Varying a nanobody against the molecular chaperone Tir

The surface covered by this nanobody was a patch of beta strands and loops on the molecular chaperone Tir from Fulvivirga, where isoleucines and a phenylalanine lay among acidic side chains and a lysine. All the structures and binding effects here came from computer prediction, and none was measured at the bench.

The target sequence was: MDLNAFMQTYAEEIGGEYSEYDSKTSIIIVPLADDRFQTVLGKLKYSPRFDQLSIEFISKVCLYEPKMNLKALLEENANLNHSRFVISDEYIHVEAASFVDSATEEILKEIIQEVANVADEYEYKLTGEDIH

The starting nanobody was: QVQLQESGGGLVQAGGSLRLSCAASGYISSIFRVGWYRQAPGKEREFVAAISPEGRLEYADSVKGRFTISRDNAKNTVYLQMNSLKPEDTAVYYCAAHALIDLVVKVYWGQGTQVTVSS

Modelled complex:
Amino acid sequence: MDLNAFMQTYAEEIGGEYSEYDSKTSIIIVPLADDRFQTVLGKLKYSPRFDQLSIEFISKVCLYEPKMNLKALLEENANLNHSRFVISDEYIHVEAASFVDSATEEILKEIIQEVANVADEYEYKLTGEDIH
Amino acid sequence: QVQLQESGGGLVQAGGSLRLSCAASGYISSIFRVGWYRQAPGKEREFVAAISPEGRLEYADSVKGRFTISRDNAKNTVYLQMNSLKPEDTAVYYCAAHALIDLVVKVYWGQGTQVTVSS
Repeated sequence: MDLNAFMQTYAEEIGGEYSEYDSKTSIIIVPLADDRFQTVLGKLKYSPRFDQLSIEFISKVCLYEPKMNLKALLEENANLNHSRFVISDEYIHVEAASFVDSATEEILKEIIQEVANVADEYEYKLTGEDIH
Repeated sequence: QVQLQESGGGLVQAGGSLRLSCAASGYISSIFRVGWYRQAPGKEREFVAAISPEGRLEYADSVKGRFTISRDNAKNTVYLQMNSLKPEDTAVYYCAAHALIDLVVKVYWGQGTQVTVSS
């Protein structure tokens, strides 16, 4: 599977956009309901634990604040199929990963949609604003 | 930031034509979608048409075959050609741009231009 070709074709299929951000990071802009859009980053990364290439999918939710209920986010992780909330660089993100060699197009589409939709949903829930 | 300026609205007889313009300025390289929306009194804002930088077009069913969206990249301007206008097309028309800024999608709106179609 040519991963860049897949992401570009999928972006066209869903009416979104695809672009390269840097040598290891690509962007897909996912259309959502009511003409909202959510950015999902795809990063190629070697996994030393599993000795395989993987692709990580990441979408930013919002800035972390100490008053946020992290226990509730951890509990919500159990309801997600592919992805999880994480804190990185002071931001809450939704992240998922798949091994490149075992990934199917169907699974990658599911991952991208979950990451985009969950990140969009929880940005509103955690900030009280619709900024997309 | 992105700034949008609509123009071209006005009063027109049913069956007539009008061309709206949306000129973009500021950080325009980040724009990945420009669209037209409209809002009639007492109704929700509705999608009309959109165009991407690559020229991909979308239209609402209610305007297909009558309206045409186009782009002049040299002027950073998007047009909405409205033909065969009906009184039901009366609304304030808004231009909106979706831009990718710091990996976040932001939406910028113009102030709107009034289109009135008399019967």

Residues were numbered sequentially along each chain, without an antibody scheme. Each round was compared with the template, meaning the best design up to that point.

Round 1 made the replacement E54S in CDR2, where the glutamate sat close to the like charge of target E17. The variant scored level with the template. The serine found no steady partner, so removing that repulsion was apparently not enough by itself.

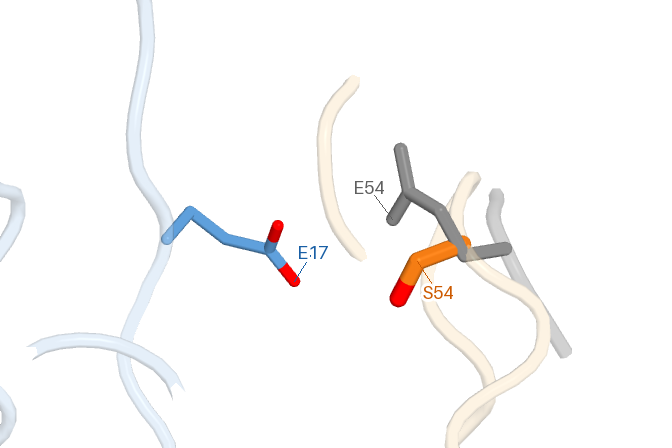
E54S is shown beside target E17, with the old side chain gray, the new one orange and the target blue. These views use one predicted model apiece and draw its polar contacts as dashes; a bond that most other predictions lack is treated as absent in the text.

Round 2 tried F32W in CDR1, where the phenylalanine rested against target E17, I29 and F37. The score was essentially unchanged. Tryptophan kept the same partners, suggesting room for a larger ring. Elsewhere, binder V105 reached target I29, while binder L100 left target T39.

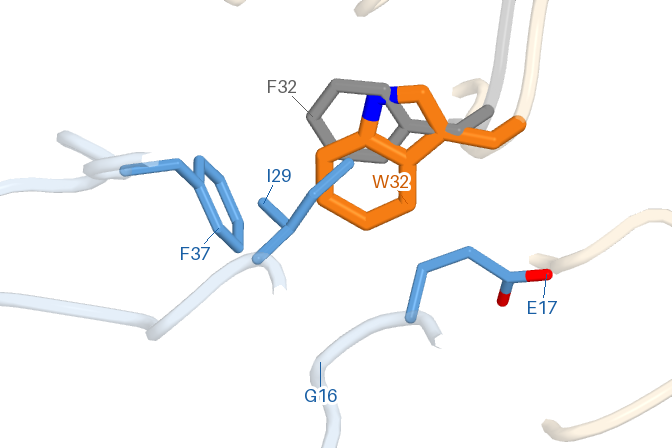
F32W is shown with target E17, I29 and F37.

Round 3 moved to CDR3 with L103W. The leucine lay against target Y21, I27 and L41, and its backbone hydrogen-bonded to target T39. The replacement was computed to be neutral. Tryptophan kept only the backbone bond, and binder L100 lost target I27 and T39. The contacts did not explain why those losses cost so little.

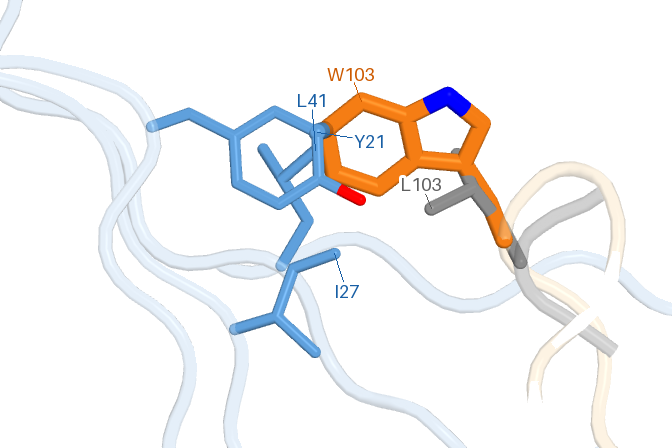
L103W is shown with target Y21, I27 and L41.

Round 4 combined F32H+R33S+D102P. Binder F32 covered target E17, I29 and F37, binder R33 formed a salt bridge with target D35 and leaned on F37, and D102 in CDR3 grazed target K60. The variant scored far below the template and could not be placed reliably. Lost CDR1 packing and charge pairing may have mattered, as may a proline constraining CDR3.

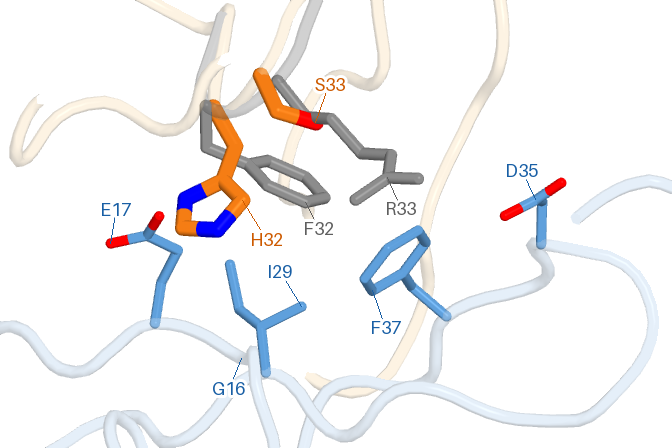
F32H and R33S are laid onto the template's pose, near target E17, I29, D35 and F37.

Round 5 made V105Q in CDR3, at a valine that touched the ring of target F37. It was computed to be strongly unfavorable, and no dependable pose emerged. A longer, polar amide probably suited this nonpolar contact poorly, since burying an amide is costly without hydrogen-bond partners.

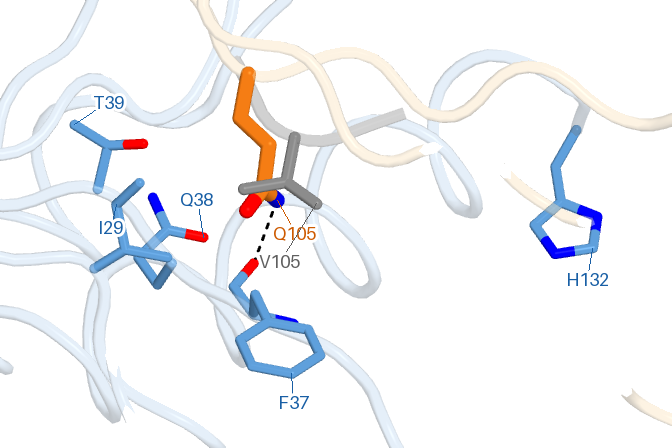
V105Q is shown with target I29, F37, Q38 and T39.

Round 6, still on the starting design, tried V104L at a CDR3 valine that only brushed target T39. It was superior by the score and became the template. The leucine lay against target K60, perhaps because its extra length reached the lysine's hydrocarbon stem. Binder D102 gained a salt bridge and a backbone hydrogen bond to that lysine, although binder F32, L100 and L103 lost touch with target E17, I27 and L41, respectively.

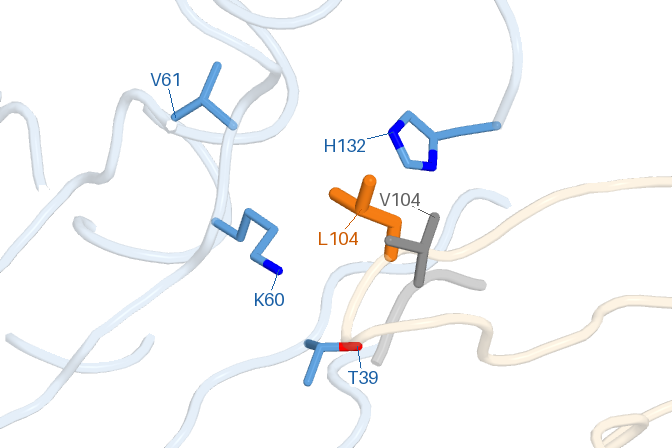
V104L is shown with target T39, K60 and V61.

Round 7 made L103N. This leucine now touched target I27 and T39, keeping its backbone bond to the latter. The variant was far inferior by the score, and its placement was uncertain. Since tryptophan had been tolerated, the position seemed to need a sizable, largely nonpolar side chain more than one exact shape.

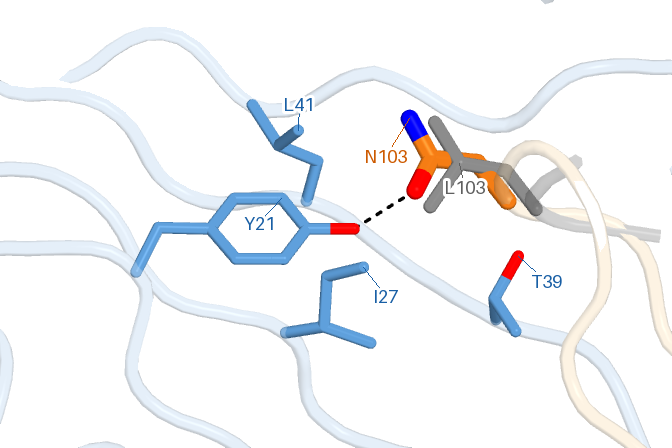
L103N is shown with target Y21, I27, T39 and L41.

Round 8 brought F32Y+E54V+L100H. Binder F32 rested on target I29 and F37, binder E54 remained near target E17, and L100 in CDR3 met target I29 and T39. The combination scored far below the template, with no trustworthy pose. Adding a hydroxyl and a polar ring around target I29 may have spoiled the packing, but no single replacement could be blamed.

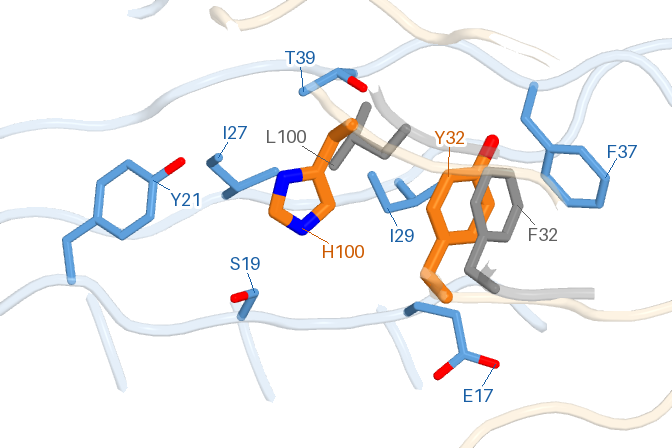
F32Y and L100H are shown with target E17, I27, I29, F37 and T39.

Round 9 combined P53K+E54S+L104E. In CDR2, P53 had no steady partner and E54 faced target E17, while binder L104 lay against target K60. The set was computed to be favorable and was carried forward whole. Binder S54 hydrogen-bonded to target E17, which binder K53 just grazed, and binder E104 formed a salt bridge with target K60 as binder D102 lost its bonds there. Binder F32, R56 and L100 gained packing against target G15, E17 and I27, with R56 taking the glycine. Better charge matching was a plausible reason, though E54S alone had earlier made no difference.

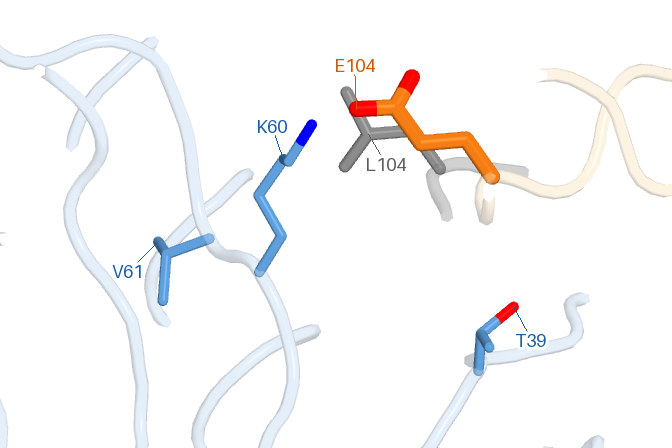
L104E is shown with target T39, K60 and V61.

Round 10 tried R33Y, replacing the arginine that paired with target D35 and leaned on F37. It scored about even with the template and was not kept. Tyrosine hydrogen-bonded to D35 and still covered F37, apparently filling both roles without a charge. Binder F47 also met D35, while binder E58 brought a like charge near it.

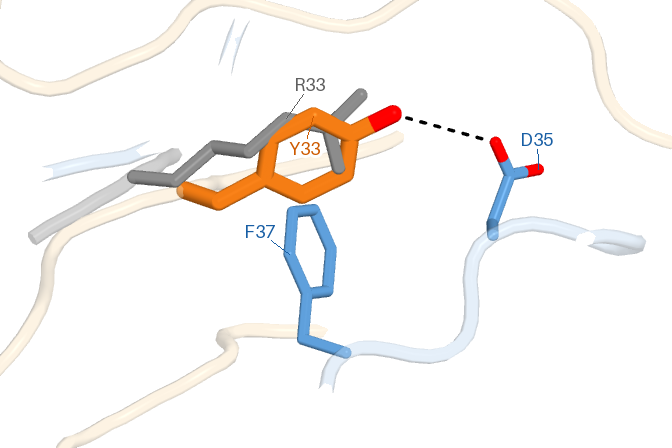
R33Y is shown with target D35 and F37.

Round 11 made S52T in CDR2, where the serine hydrogen-bonded to target E17. It was neither superior nor inferior by the score, so the template stood. Threonine only skimmed E17, suggesting that this bond was dispensable.

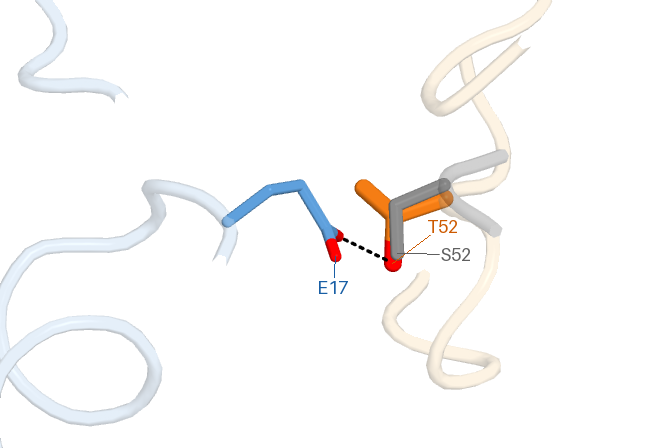
S52T is shown beside target E17.

Round 12 combined F32S+S54T+E104S. Binder F32 lay across target E17, I29 and F37, binder S54 bonded to E17, and binder E104 paired with target K60. The set was computed to be highly unfavorable and gave no reliable pose. Losing the aromatic ring was a likely contributor, but its effect could not be separated from the others.

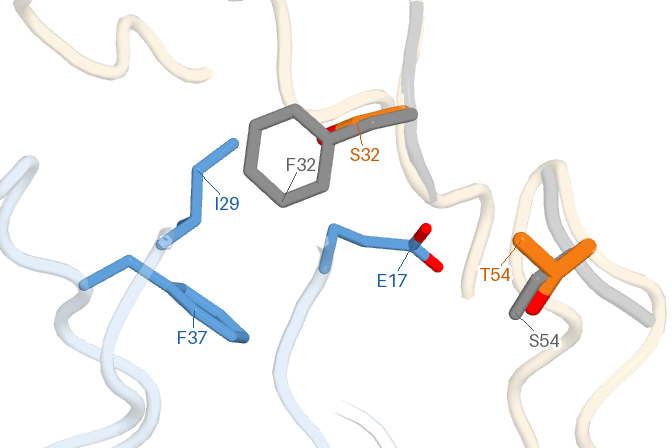
F32S and S54T are laid onto the template's pose, near target E17, I29 and F37.

Round 13 tried F32N+R33F+K53R. Binder F32 had those same partners, binder R33 engaged target D35 and F37, and binder K53 lightly touched target E17. The variant scored far below the template, leaving its position on the target unresolved. Asparagine may have covered the nonpolar patch poorly, and phenylalanine offered D35 no polar partner, though neither effect was isolated.

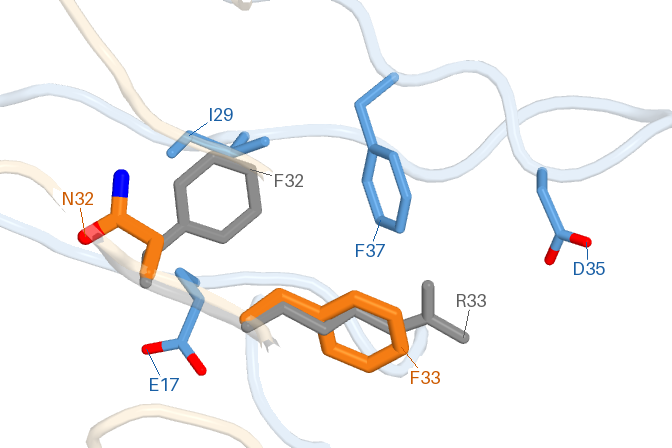
F32N and R33F are laid onto the template's pose, near target E17, I29, D35 and F37.

Round 14 made S52D, again at the serine bonded to target E17. It was computed to be about neutral and was not kept. Aspartate made no lasting target contact, which may be why its negative charge was tolerated.

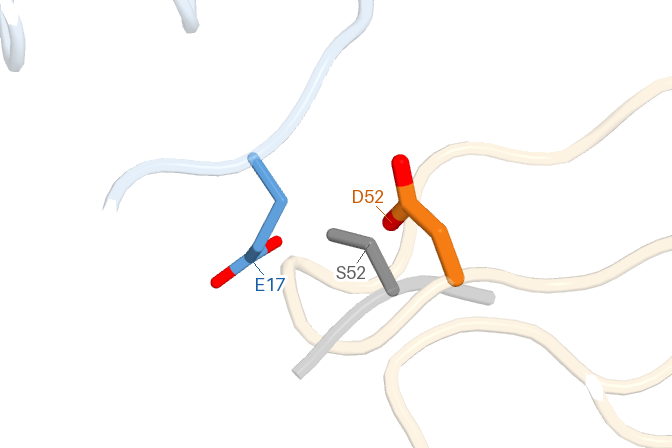
S52D is shown beside target E17.

Round 15 tried L100V, at a leucine then resting on target I27 and I29. The variant scored above the template and took its place. Valine sat against target I29 and T39. Binder D102 regained its backbone bond and salt bridge to target K60, while binder E104 lost its own bridge and binder L103 left target Y21. The shorter, still nonpolar side chain may have let CDR3 settle better against the strands.

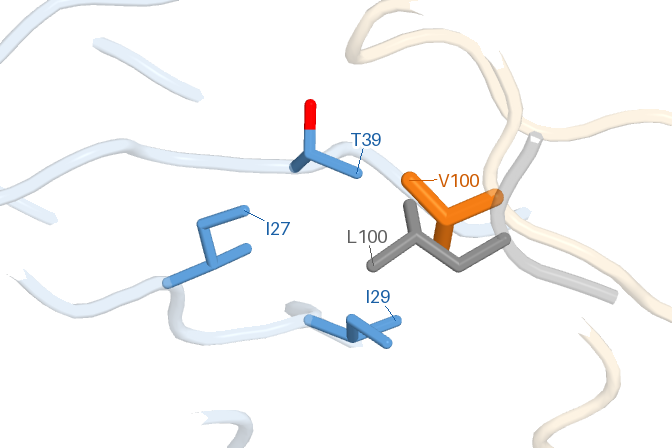
L100V is shown with target I27, I29 and T39.

Round 16 made S54R, where the serine held target E17 through both backbone and side-chain hydrogen bonds. It was inferior by the score, and serine stayed. Arginine reached a salt bridge with E12 on a target helix and lay along E17 without those bonds. The new charge pair apparently did not repay their loss.

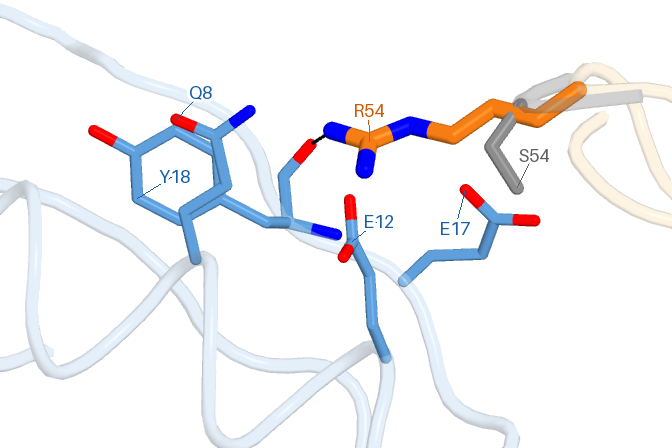
S54R is shown with target Q8, E12, E17 and Y18.

Round 17 combined K53S+H98R+E104L. Binder K53 grazed target E17, H98 in CDR3 bonded to the backbone of target D35 and touched F37, and binder E104 rested against target K60. The variant was superior by the score and became the template. Arginine kept the histidine's contacts and added a salt bridge to D35, while the serine still grazed E17 and the leucine lay on K60. The added bridge was a plausible reason, but the credit belonged to the set.

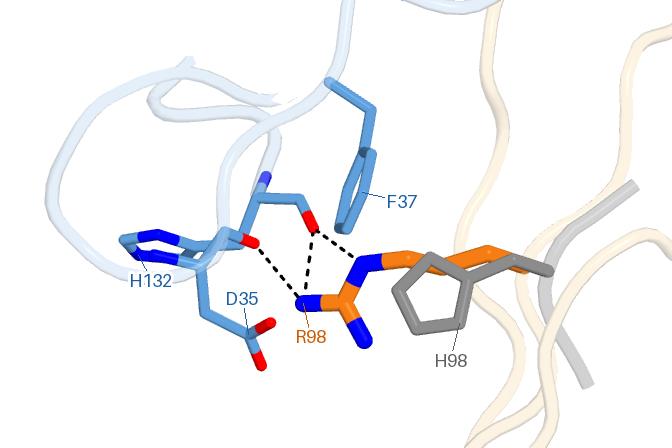
H98R is shown with target D35, F37 and H132.

That variant was the best overall. It differed from the start by P53S+E54S+H98R+L100V+V104L, scored far above it, and had a confidently predicted interface.

Its sequence was: QVQLQESGGGLVQAGGSLRLSCAASGYISSIFRVGWYRQAPGKEREFVAAISSSGRLEYADSVKGRFTISRDNAKNTVYLQMNSLKPEDTAVYYCAARAVIDLLVKVYWGQGTQVTVSS

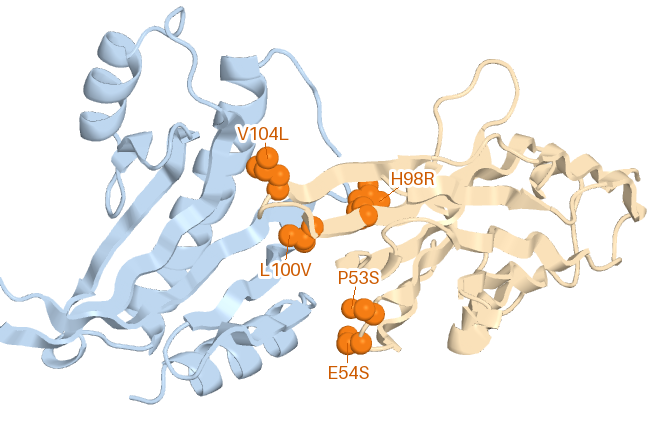
The whole complex is shown with the target pale blue, the binder pale orange and the side chains that differ from the start as orange spheres.

So what did this target want from a binder? The predictions favored nonpolar cover over target I27, I29 and F37, supplied by phenylalanine or tryptophan at binder position 32, valines at 100 and 105, and a sizable hydrophobic residue at 103, whose backbone bonded to target T39.

Around that core, they favored complementary partners. Target D35 took binder R33, R98 and framework Y37, with tyrosine acceptable at 33. Target E17 took binder R56 and a small hydrogen-bonding serine at 54, while binder position 52 was forgiving. Target K60 took a salt bridge from binder D102 and packing from binder L104.

The clearest things to avoid, by these predictions, were polar amides at binder positions 103 and 105, followed by arginine at 54. Small or more polar residues at 32 also looked risky, although they were only ever tried alongside other replacements.